Target, the DUF1176 domain-containing protein from Acetobacter cerevisiae: MGSLPENRGRIWIIPCTVRLSETTQVVIRAMPSSSVELLTFRQWDHGVWKTSPYLFNVTYDDQSGVLTSLHRDDSLGDCGTWTVWQASGADFIMQRLDAKTECDGREGPYRTLYLYPGALPS

Starting binder, a 118-residue nanobody (VHH): QVQLVESGGGLVQPGGSLRLSCVASGFTSPIIVANWFRQAPGKEREFVAGVVTIDDSTYYADSVKGRFTVSRDDAKNTVYLQMNSLKPEDTGVYYCKRLSVEEFRWLWGQGTQVTVSS

Predicted complex (target, then binder):
């Protein structure tokens, strides 16, 4: 459904589960000269850094190559994780990650836990 | 509560210049990505130009490349579109689209009219 910048390939954002407040998606990448690939992304979940193909409530802007995922830990979205990547060639590079880990029923700021070009934990 | 406000539109002769501005109203958010779109009457909104701050890349639709320049002023939280060598085909309402880090969504401005008339 989208293009990588500079005609570097195409991506498809494919829903895996659809809920009233949340859609889970994966990203498939096709390059003109290579095989189709299921992409994986570094993600943060309650203090743990992991690699997973599953993104949530995805947006993609094919002009800039900016991809976002908003994982809500409850239906109101007052806690969770928001992550921004940007396409760089055929890869997506994390630009920032914001999270609020306590679902206290109160509106409060997400905290920035990563900002490019900082190092991602292993 | 965040609103994007475009300004700088107007009536100009072919070959003229205008500079558009897009300012976030209400509070300051970092600019991550900003795109300019335009819509002529009876047509769909089309991409014009944009900028990503991560690597300071700019990108343009073929129809405006070499004539339009996108820039930004982070201290003023403002994105600019410098439009030179304007043509009647550039006529339309110009919209700013930016990613909001406060609201976790894309925002659109309400638009500014550009009219290039011979």
């Amino acid at each position: 459904m989208g293009s990588l910048p500079e005609n570097r390939g195409r991506i498809w954002i494919i829903p895996c589960t659809v809920r009233l407040s949340e859609t889970t998606q994966v990203v498939i990448r096709a390059m003109p000269s290579s095989s189709v690939e299921l992409l994986t992304f570094r993600q943060w979940d309650h203090g743990v850094w992991k690699t997973s193909p599953y993104l949530f409530n995805v947006t993609y802007d094919d002009q800039s190559g900016v991809l976002t995922s908003l994982h809500r830990d409850d239906s109101l979205g007052d806690c969770g994780t928001w992550t921004v990547w940007q396409a760089s060639g055929a890869d997506f590079i994390m630009q920032r990650l914001d999270a609020k880990t306590e679902c206290d029923g109160r509106e409060g700021p997400y905290r920035t836990l990563y900002l490019y070009p900082g190092a991602l934990p292993s | 509560q965040v609103q994007l406000v475009e300004s700088g539109g107007g009536l100009v002769q072919p070959g003229g210049s205008l500079r558009l501005s897009c300012v976030a109203s209400g509070f300051t958010s970092p600019i991550i990505v900003a795109n300019w779109f335009r819509q002529a009457p009876g047509k769909e909104r089309e991409f014009v130009a944009g900028v990503v701050t991560i690597d300071d890349s700019t990108y343009y639709a073929d129809s405006v490349k070499g004539r339009f320049t996108v820039s930004r002023d982070d201290a003023k939280n403002t994105v600019y579109l410098q439009m030179n060598s304007l043509k009647p085909e550039d006529t339309g309402v110009y919209y700013c689209k930016r990613l909001s880090v406060e609201e976790f969504r894309w925002l659109w401005g309400q638009g500014t009219q550009v009219t290039v008339s011979s």

The site lay mostly on the target's strands. These offered hydrophobic side chains (V66, L70, W82, V84) alongside polar and charged ones (T59, D61, T68, Q86, Q95, R96, D98), while loops contributed Q63, S64 and Y110. Residues are numbered sequentially along each chain, without an antibody scheme. Every structure and binding outcome here was predicted from a model of the interface, and none was measured. Each variant was made from the current lead, initially the starting nanobody, and compared with it.

## Variant 1: N35P and Y59N

The binder's framework residue N35, which hydrogen-bonded to target D61, became proline. Its CDR2 residue Y59, which rested against target Q63 and S64, became asparagine.

Predicted affinity was far lower, and the model found no reliable placement for the nanobody. Proline cannot donate the hydrogen bond to D61 and can distort a strand, so N35P was a plausible cause, although the two changes were not separated.

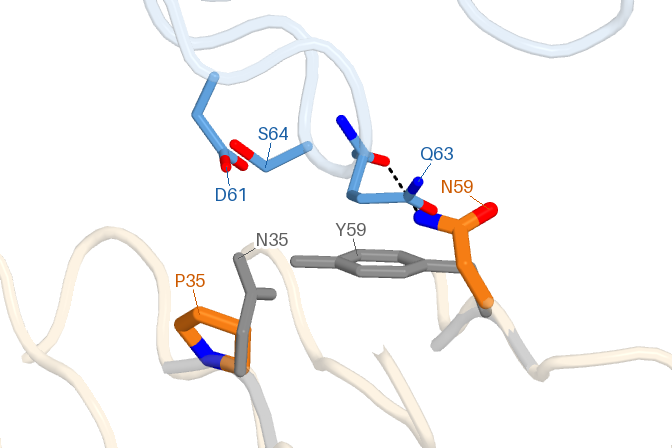
Y59N and N35P near target D61, Q63 and S64, with old side chains in gray, new ones in orange and target residues in blue. The close-ups each come from a single predicted structure, whose polar contacts are dashed; the text follows the consensus of the predictions, so the two can differ.

## Variant 2: N35Q and L99R

N35Q lengthened the binder's amide partner for target D61 by one carbon. L99R put arginine in CDR3, where leucine had nestled against target T68, W82 and V84.

The pair gave much lower predicted affinity, with no dependable pose. A charge would probably be costly to bury on that largely hydrophobic patch, and glutamine may have been too long to meet D61 well. Either change could have been responsible.

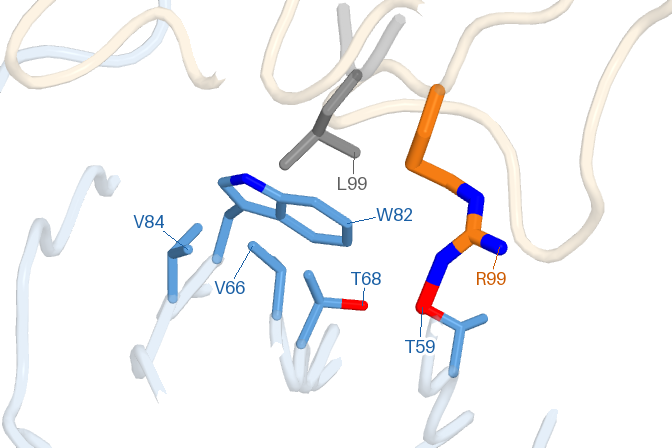
L99R with target T59, V66, T68, W82 and V84.

## Variant 3: V33W and S100T

In CDR1, tryptophan replaced V33, which touched target S64 and V66. In CDR3, threonine replaced S100, which only grazed target W82.

Predicted affinity came out lower, and the binding geometry was uncertain. Crowding by the much larger tryptophan seemed the likelier explanation, but a contribution from S100T could not be excluded.

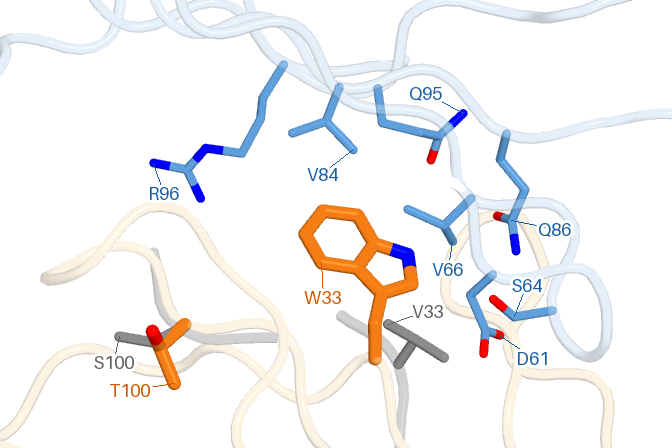
V33W and S100T with target residues including S64, V66, V84 and Q86.

## Variant 4: N35D

This single change turned the binder amide that hydrogen-bonded to target D61 into a carboxylate of nearly the same shape.

It left predicted affinity far lower and yielded no trustworthy complex. Since size hardly changed, the likely problem was chemical: aspartate removed a hydrogen-bond donor and would have set a negative charge beside the negative D61.

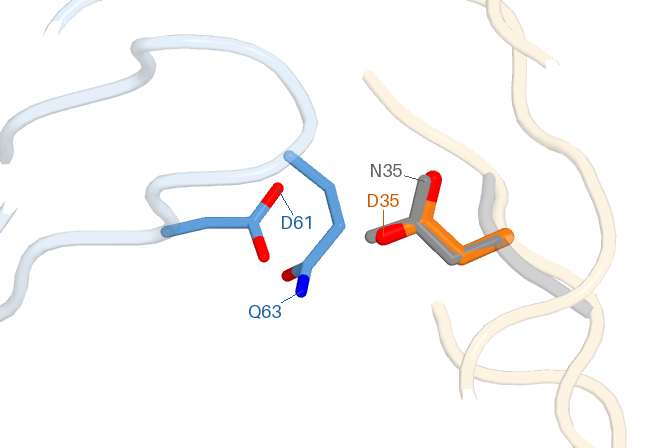
N35D, laid onto the earlier design's pose, beside target D61 and Q63.

## Variant 5: N35Y and Y59D

Tyrosine took the place of binder N35, the partner of target D61. Aspartate replaced the binder's Y59 ring, which lay on target Q63 and S64.

Predicted affinity was again much lower, and the nanobody could not be placed with confidence. Tyrosine can donate a hydrogen bond, but its hydroxyl reaches much farther out than asparagine's amide and may have overshot D61. The share due to Y59D was unknown.

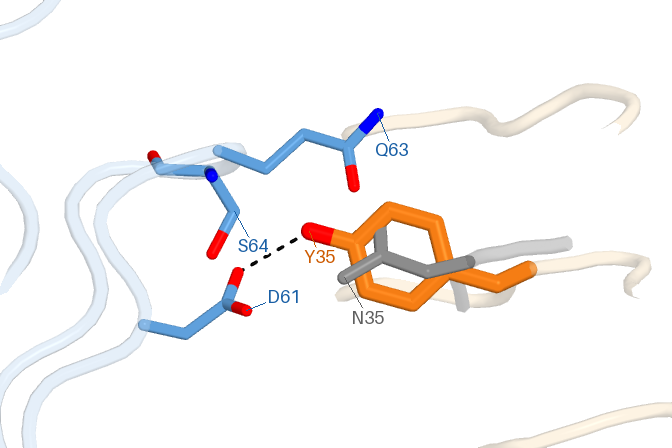
N35Y with target D61, Q63 and S64.

## Variant 6: Y59P

Here binder Y59 alone was changed, putting proline where the aromatic ring had met target Q63 and S64.

Predicted affinity was about the same, so the starting design remained the current lead. P59 only brushed Q63, while binder D55 gained a hydrogen bond to target Q86. Binder V52 lost contact with Q86, binder I54 lost target Y116, and the salt bridge from binder K97 to target D61 disappeared. The new hydrogen bond may have offset these losses, or the lost contacts may have contributed little.

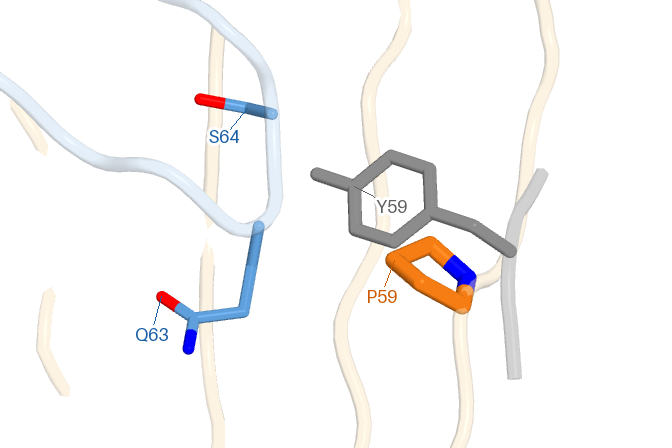
Y59P next to target Q63 and S64.

## Variant 7: I54T and V101F

I54T put a small polar residue in CDR2, where isoleucine touched target Q86, Q95 and Y116. V101F enlarged a CDR3 side chain that sat against target W82 and R96.

There was little difference in predicted affinity, and neither change was kept. T54 hydrogen-bonded to Q95 and stayed against Q95 and Y116. F101 retained valine's partners and also reached target V84. The added contacts brought no net benefit, perhaps because each change was neutral or because their effects cancelled.

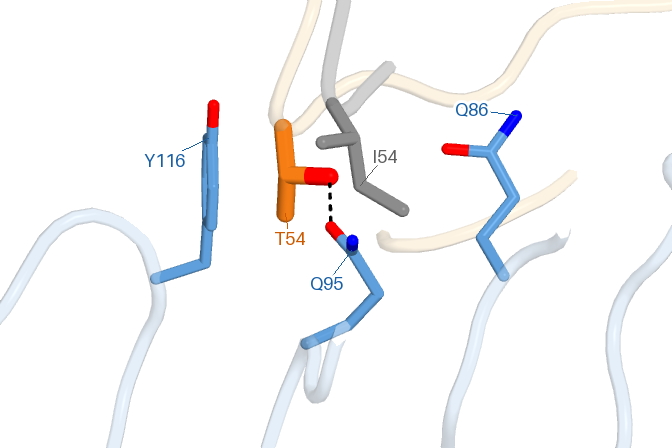
I54T among target Q86, Q95 and Y116.

## Variant 8: Y59F

This change removed only the hydroxyl from binder Y59, preserving the ring that leaned on target Q63 and S64.

The result was far lower predicted affinity, without a reliable pose. A hydroxyl might suit that polar loop, but no hydrogen bond had been modelled for it, and proline had been tolerated with neither hydroxyl nor aromatic ring. The contacts did not explain this result.

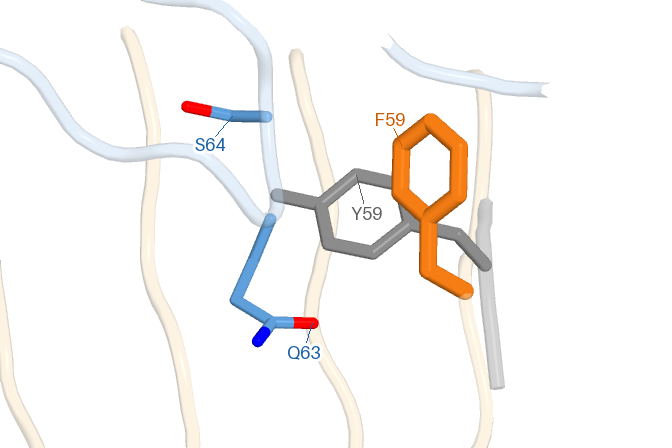
Y59F beside target Q63 and S64.

## Variant 9: V101P

Proline replaced V101, the CDR3 residue lying against target W82 and R96.

Predicted affinity was higher, and this variant became the current lead. P101 kept both partners, and binder I32 gained a contact with W82. Proline restricts the backbone, and its ring often sits well against aromatic side chains, so it may have held CDR3 in a shape suited to the target's tryptophan.

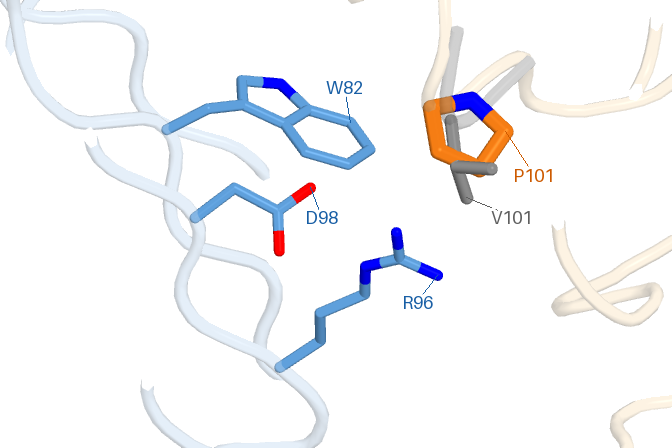
V101P with target W82, R96 and D98.

## Variant 10: P101F

The binder's new proline, in contact with target W82 and R96, was exchanged for phenylalanine.

This lowered predicted affinity, and P101 stayed. F101 touched target W82, V84 and R96, and binder I54 picked up target Q86, but binder I32 lost W82. As in variant 7, phenylalanine reached more of the target without an advantage, suggesting that loop shape mattered more here than side-chain area.

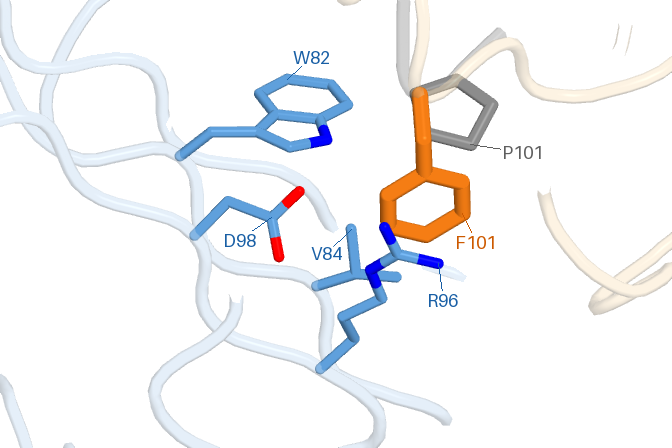
P101F with target W82, V84, R96 and D98.

## Variant 11: V52N and I54S

Two hydrophobic CDR2 residues became polar. In the current lead, V52 touched target S64 and Q86, and I54 touched target Q95 and Y116.

Together they gave higher predicted affinity, and both joined V101P in the current lead. N52 hydrogen-bonded to the backbone of S64 and to Q86, and S54 also hydrogen-bonded to Q86. Binder V33 gained contact with S64, while binder I32 lost target W82. This polar part of the site probably preferred hydrogen-bonding partners to hydrocarbon, though neither change could be credited alone.

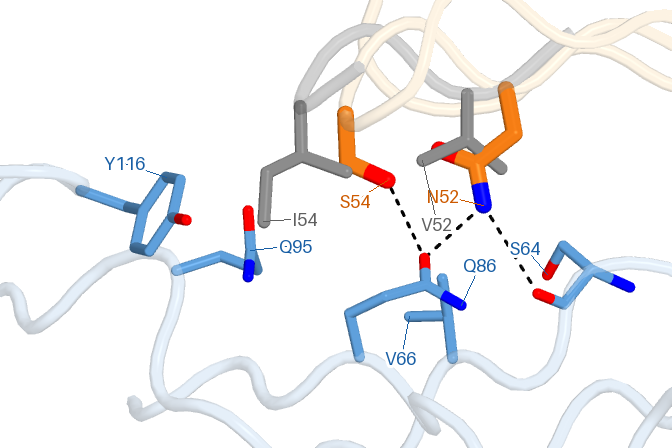
V52N and I54S with target S64, V66, Q86, Q95 and Y116.

## Variant 12: D55N and F104K

D55N neutralized a CDR2 residue that had no consistent target contact. F104K put lysine in CDR3, where phenylalanine lay against target L70, W82 and Y110.

Predicted affinity moved higher, and the current lead took on both changes. K104 kept the same neighbours, presumably through its hydrocarbon stem, and N55 made marginal contact with target Q86. Binder K97 lost its salt bridge to target D61, and binder W106 lost target V66. Both changes made the binder more positive, which might have suited a site containing D61 and D98, but no new salt bridge appeared and the cause stayed unclear.

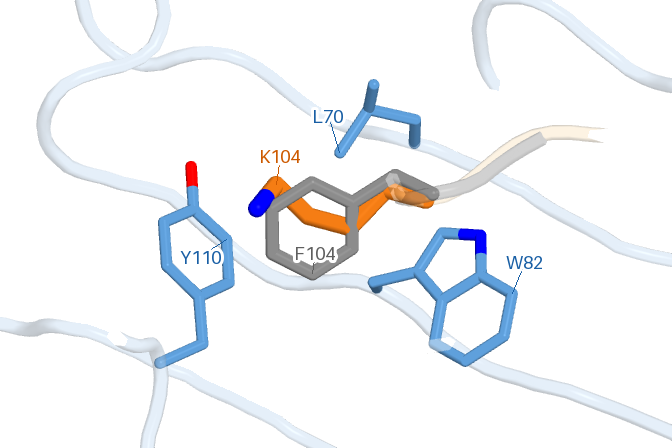
F104K against target L70, W82 and Y110.

## Variant 13: L99A and S100R

L99A trimmed the CDR3 leucine that met target T68, W82 and V84. S100R placed a long, charged side chain next to it, where serine had skimmed W82.

Predicted affinity fell far below that of the current lead, and no convincing pose emerged. Alanine probably left the hydrophobic patch poorly covered, although the arginine could also have interfered.

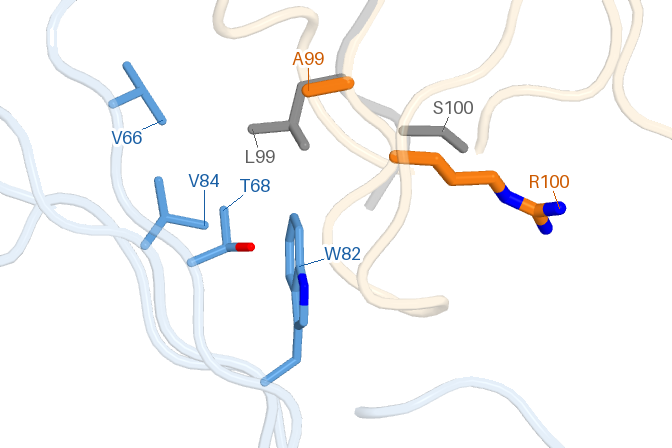
L99A and S100R, laid onto the earlier design's pose, with target V66, T68, W82 and V84.

## Variant 14: N35D and Y59Q

Binder N35, still hydrogen-bonded to target D61, became aspartate. Binder Y59, still against target Q63 and S64, became glutamine.

The variant had much lower predicted affinity and no well-defined binding mode. N35D alone had done the same to the starting design, so repulsion from D61 was probably enough to account for it. Little could be concluded about the glutamine.

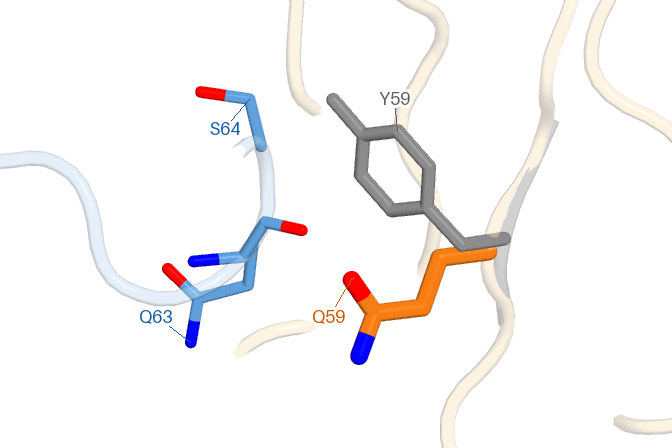
Y59Q, laid onto the earlier design's pose, near target Q63 and S64.

## Variant 15: L99W

Binder L99 was enlarged to tryptophan, keeping a hydrophobic residue at the position facing target T68, W82 and V84.

Predicted affinity was far lower. The nanobody adopted a different pose, in which W99 touched target L70, W82 and Y110, the surface that binder K104 occupied in the current lead. The indole was probably too large for leucine's place.

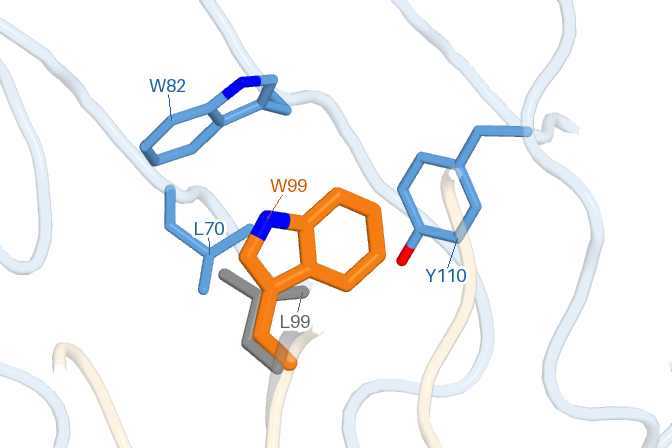
L99W, with the old binder laid onto the new pose, beside target L70, W82 and Y110.

## Variant 16: V33L

This change added one carbon to the CDR1 side chain resting on target S64 and V66, and moved its branch point outward.

Much lower predicted affinity followed. L33 kept both partners, and binder S29 and S54 gained hydrogen bonds to target R96 and Q95, respectively. The salt bridge from binder K97 to target D61 also returned. However, binder N52 lost its packing and backbone hydrogen bond with target S64, and binder Y59 lost target Q63. Leucine may have wedged CDR2 away from that loop, at a cost the new bonds did not repay.

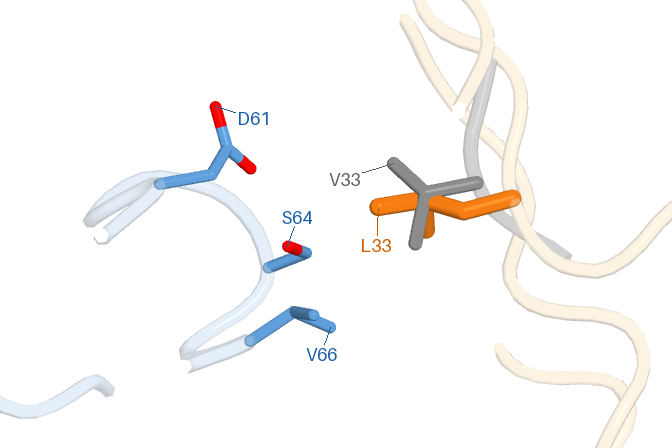
V33L with target D61, S64 and V66.

## The final design and what the predictions favored

The best design overall was variant 12: QVQLVESGGGLVQPGGSLRLSCVASGFTSPIIVANWFRQAPGKEREFVAGVNTSNDSTYYADSVKGRFTVSRDDAKNTVYLQMNSLKPEDTGVYYCKRLSPEEKRWLWGQGTQVTVSS

It carried V52N, I54S, D55N, V101P and F104K. Its predicted affinity was far higher than the starting nanobody's, and its interface was modelled with confidence.

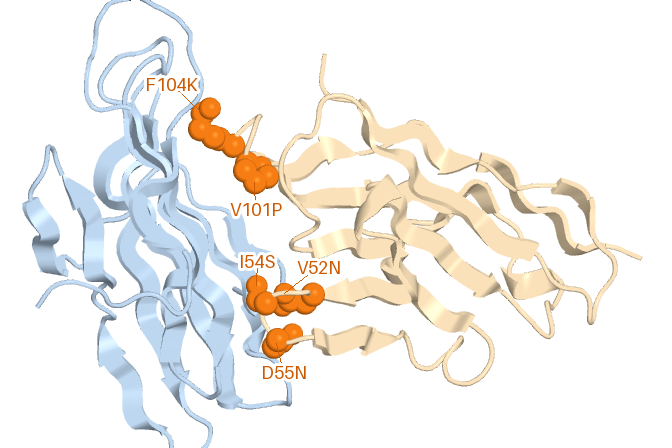
The final complex, with the target in pale blue, the binder in pale orange and side chains that differ from the start as orange spheres.

Around target W82, the predictions favored a close fit from CDR3: leucine at 99 against T68, W82 and V84, and proline at 101 against W82 and R96. Binder position 104 covered target L70, W82 and Y110 with either phenylalanine or lysine, and lysine was favored in combination with D55N.

On the polar side, they favored compact, neutral hydrogen-bonding residues. Binder N35 paired with target D61, and every variant that replaced it fared far worse. Binder N52 linked target S64 and Q86, accompanied by a small S54 that rested on target Q95 in the final model. Binder V33 fitted against target S64 and V66. Binder F47 on target Q63, and W106 on target T59 and D61, also formed part of the interface but were never varied.

The predictions argued against an acid facing target D61, anything larger than valine at binder position 33, and extra bulk at 99, where charge or a much smaller residue was also suspect. Binder Y59 was safest left alone, since only proline was tolerated among the replacements tried. Extra contacts were a poor guide by themselves, especially when they came at the expense of the fit against the target's Q63 and S64 loop.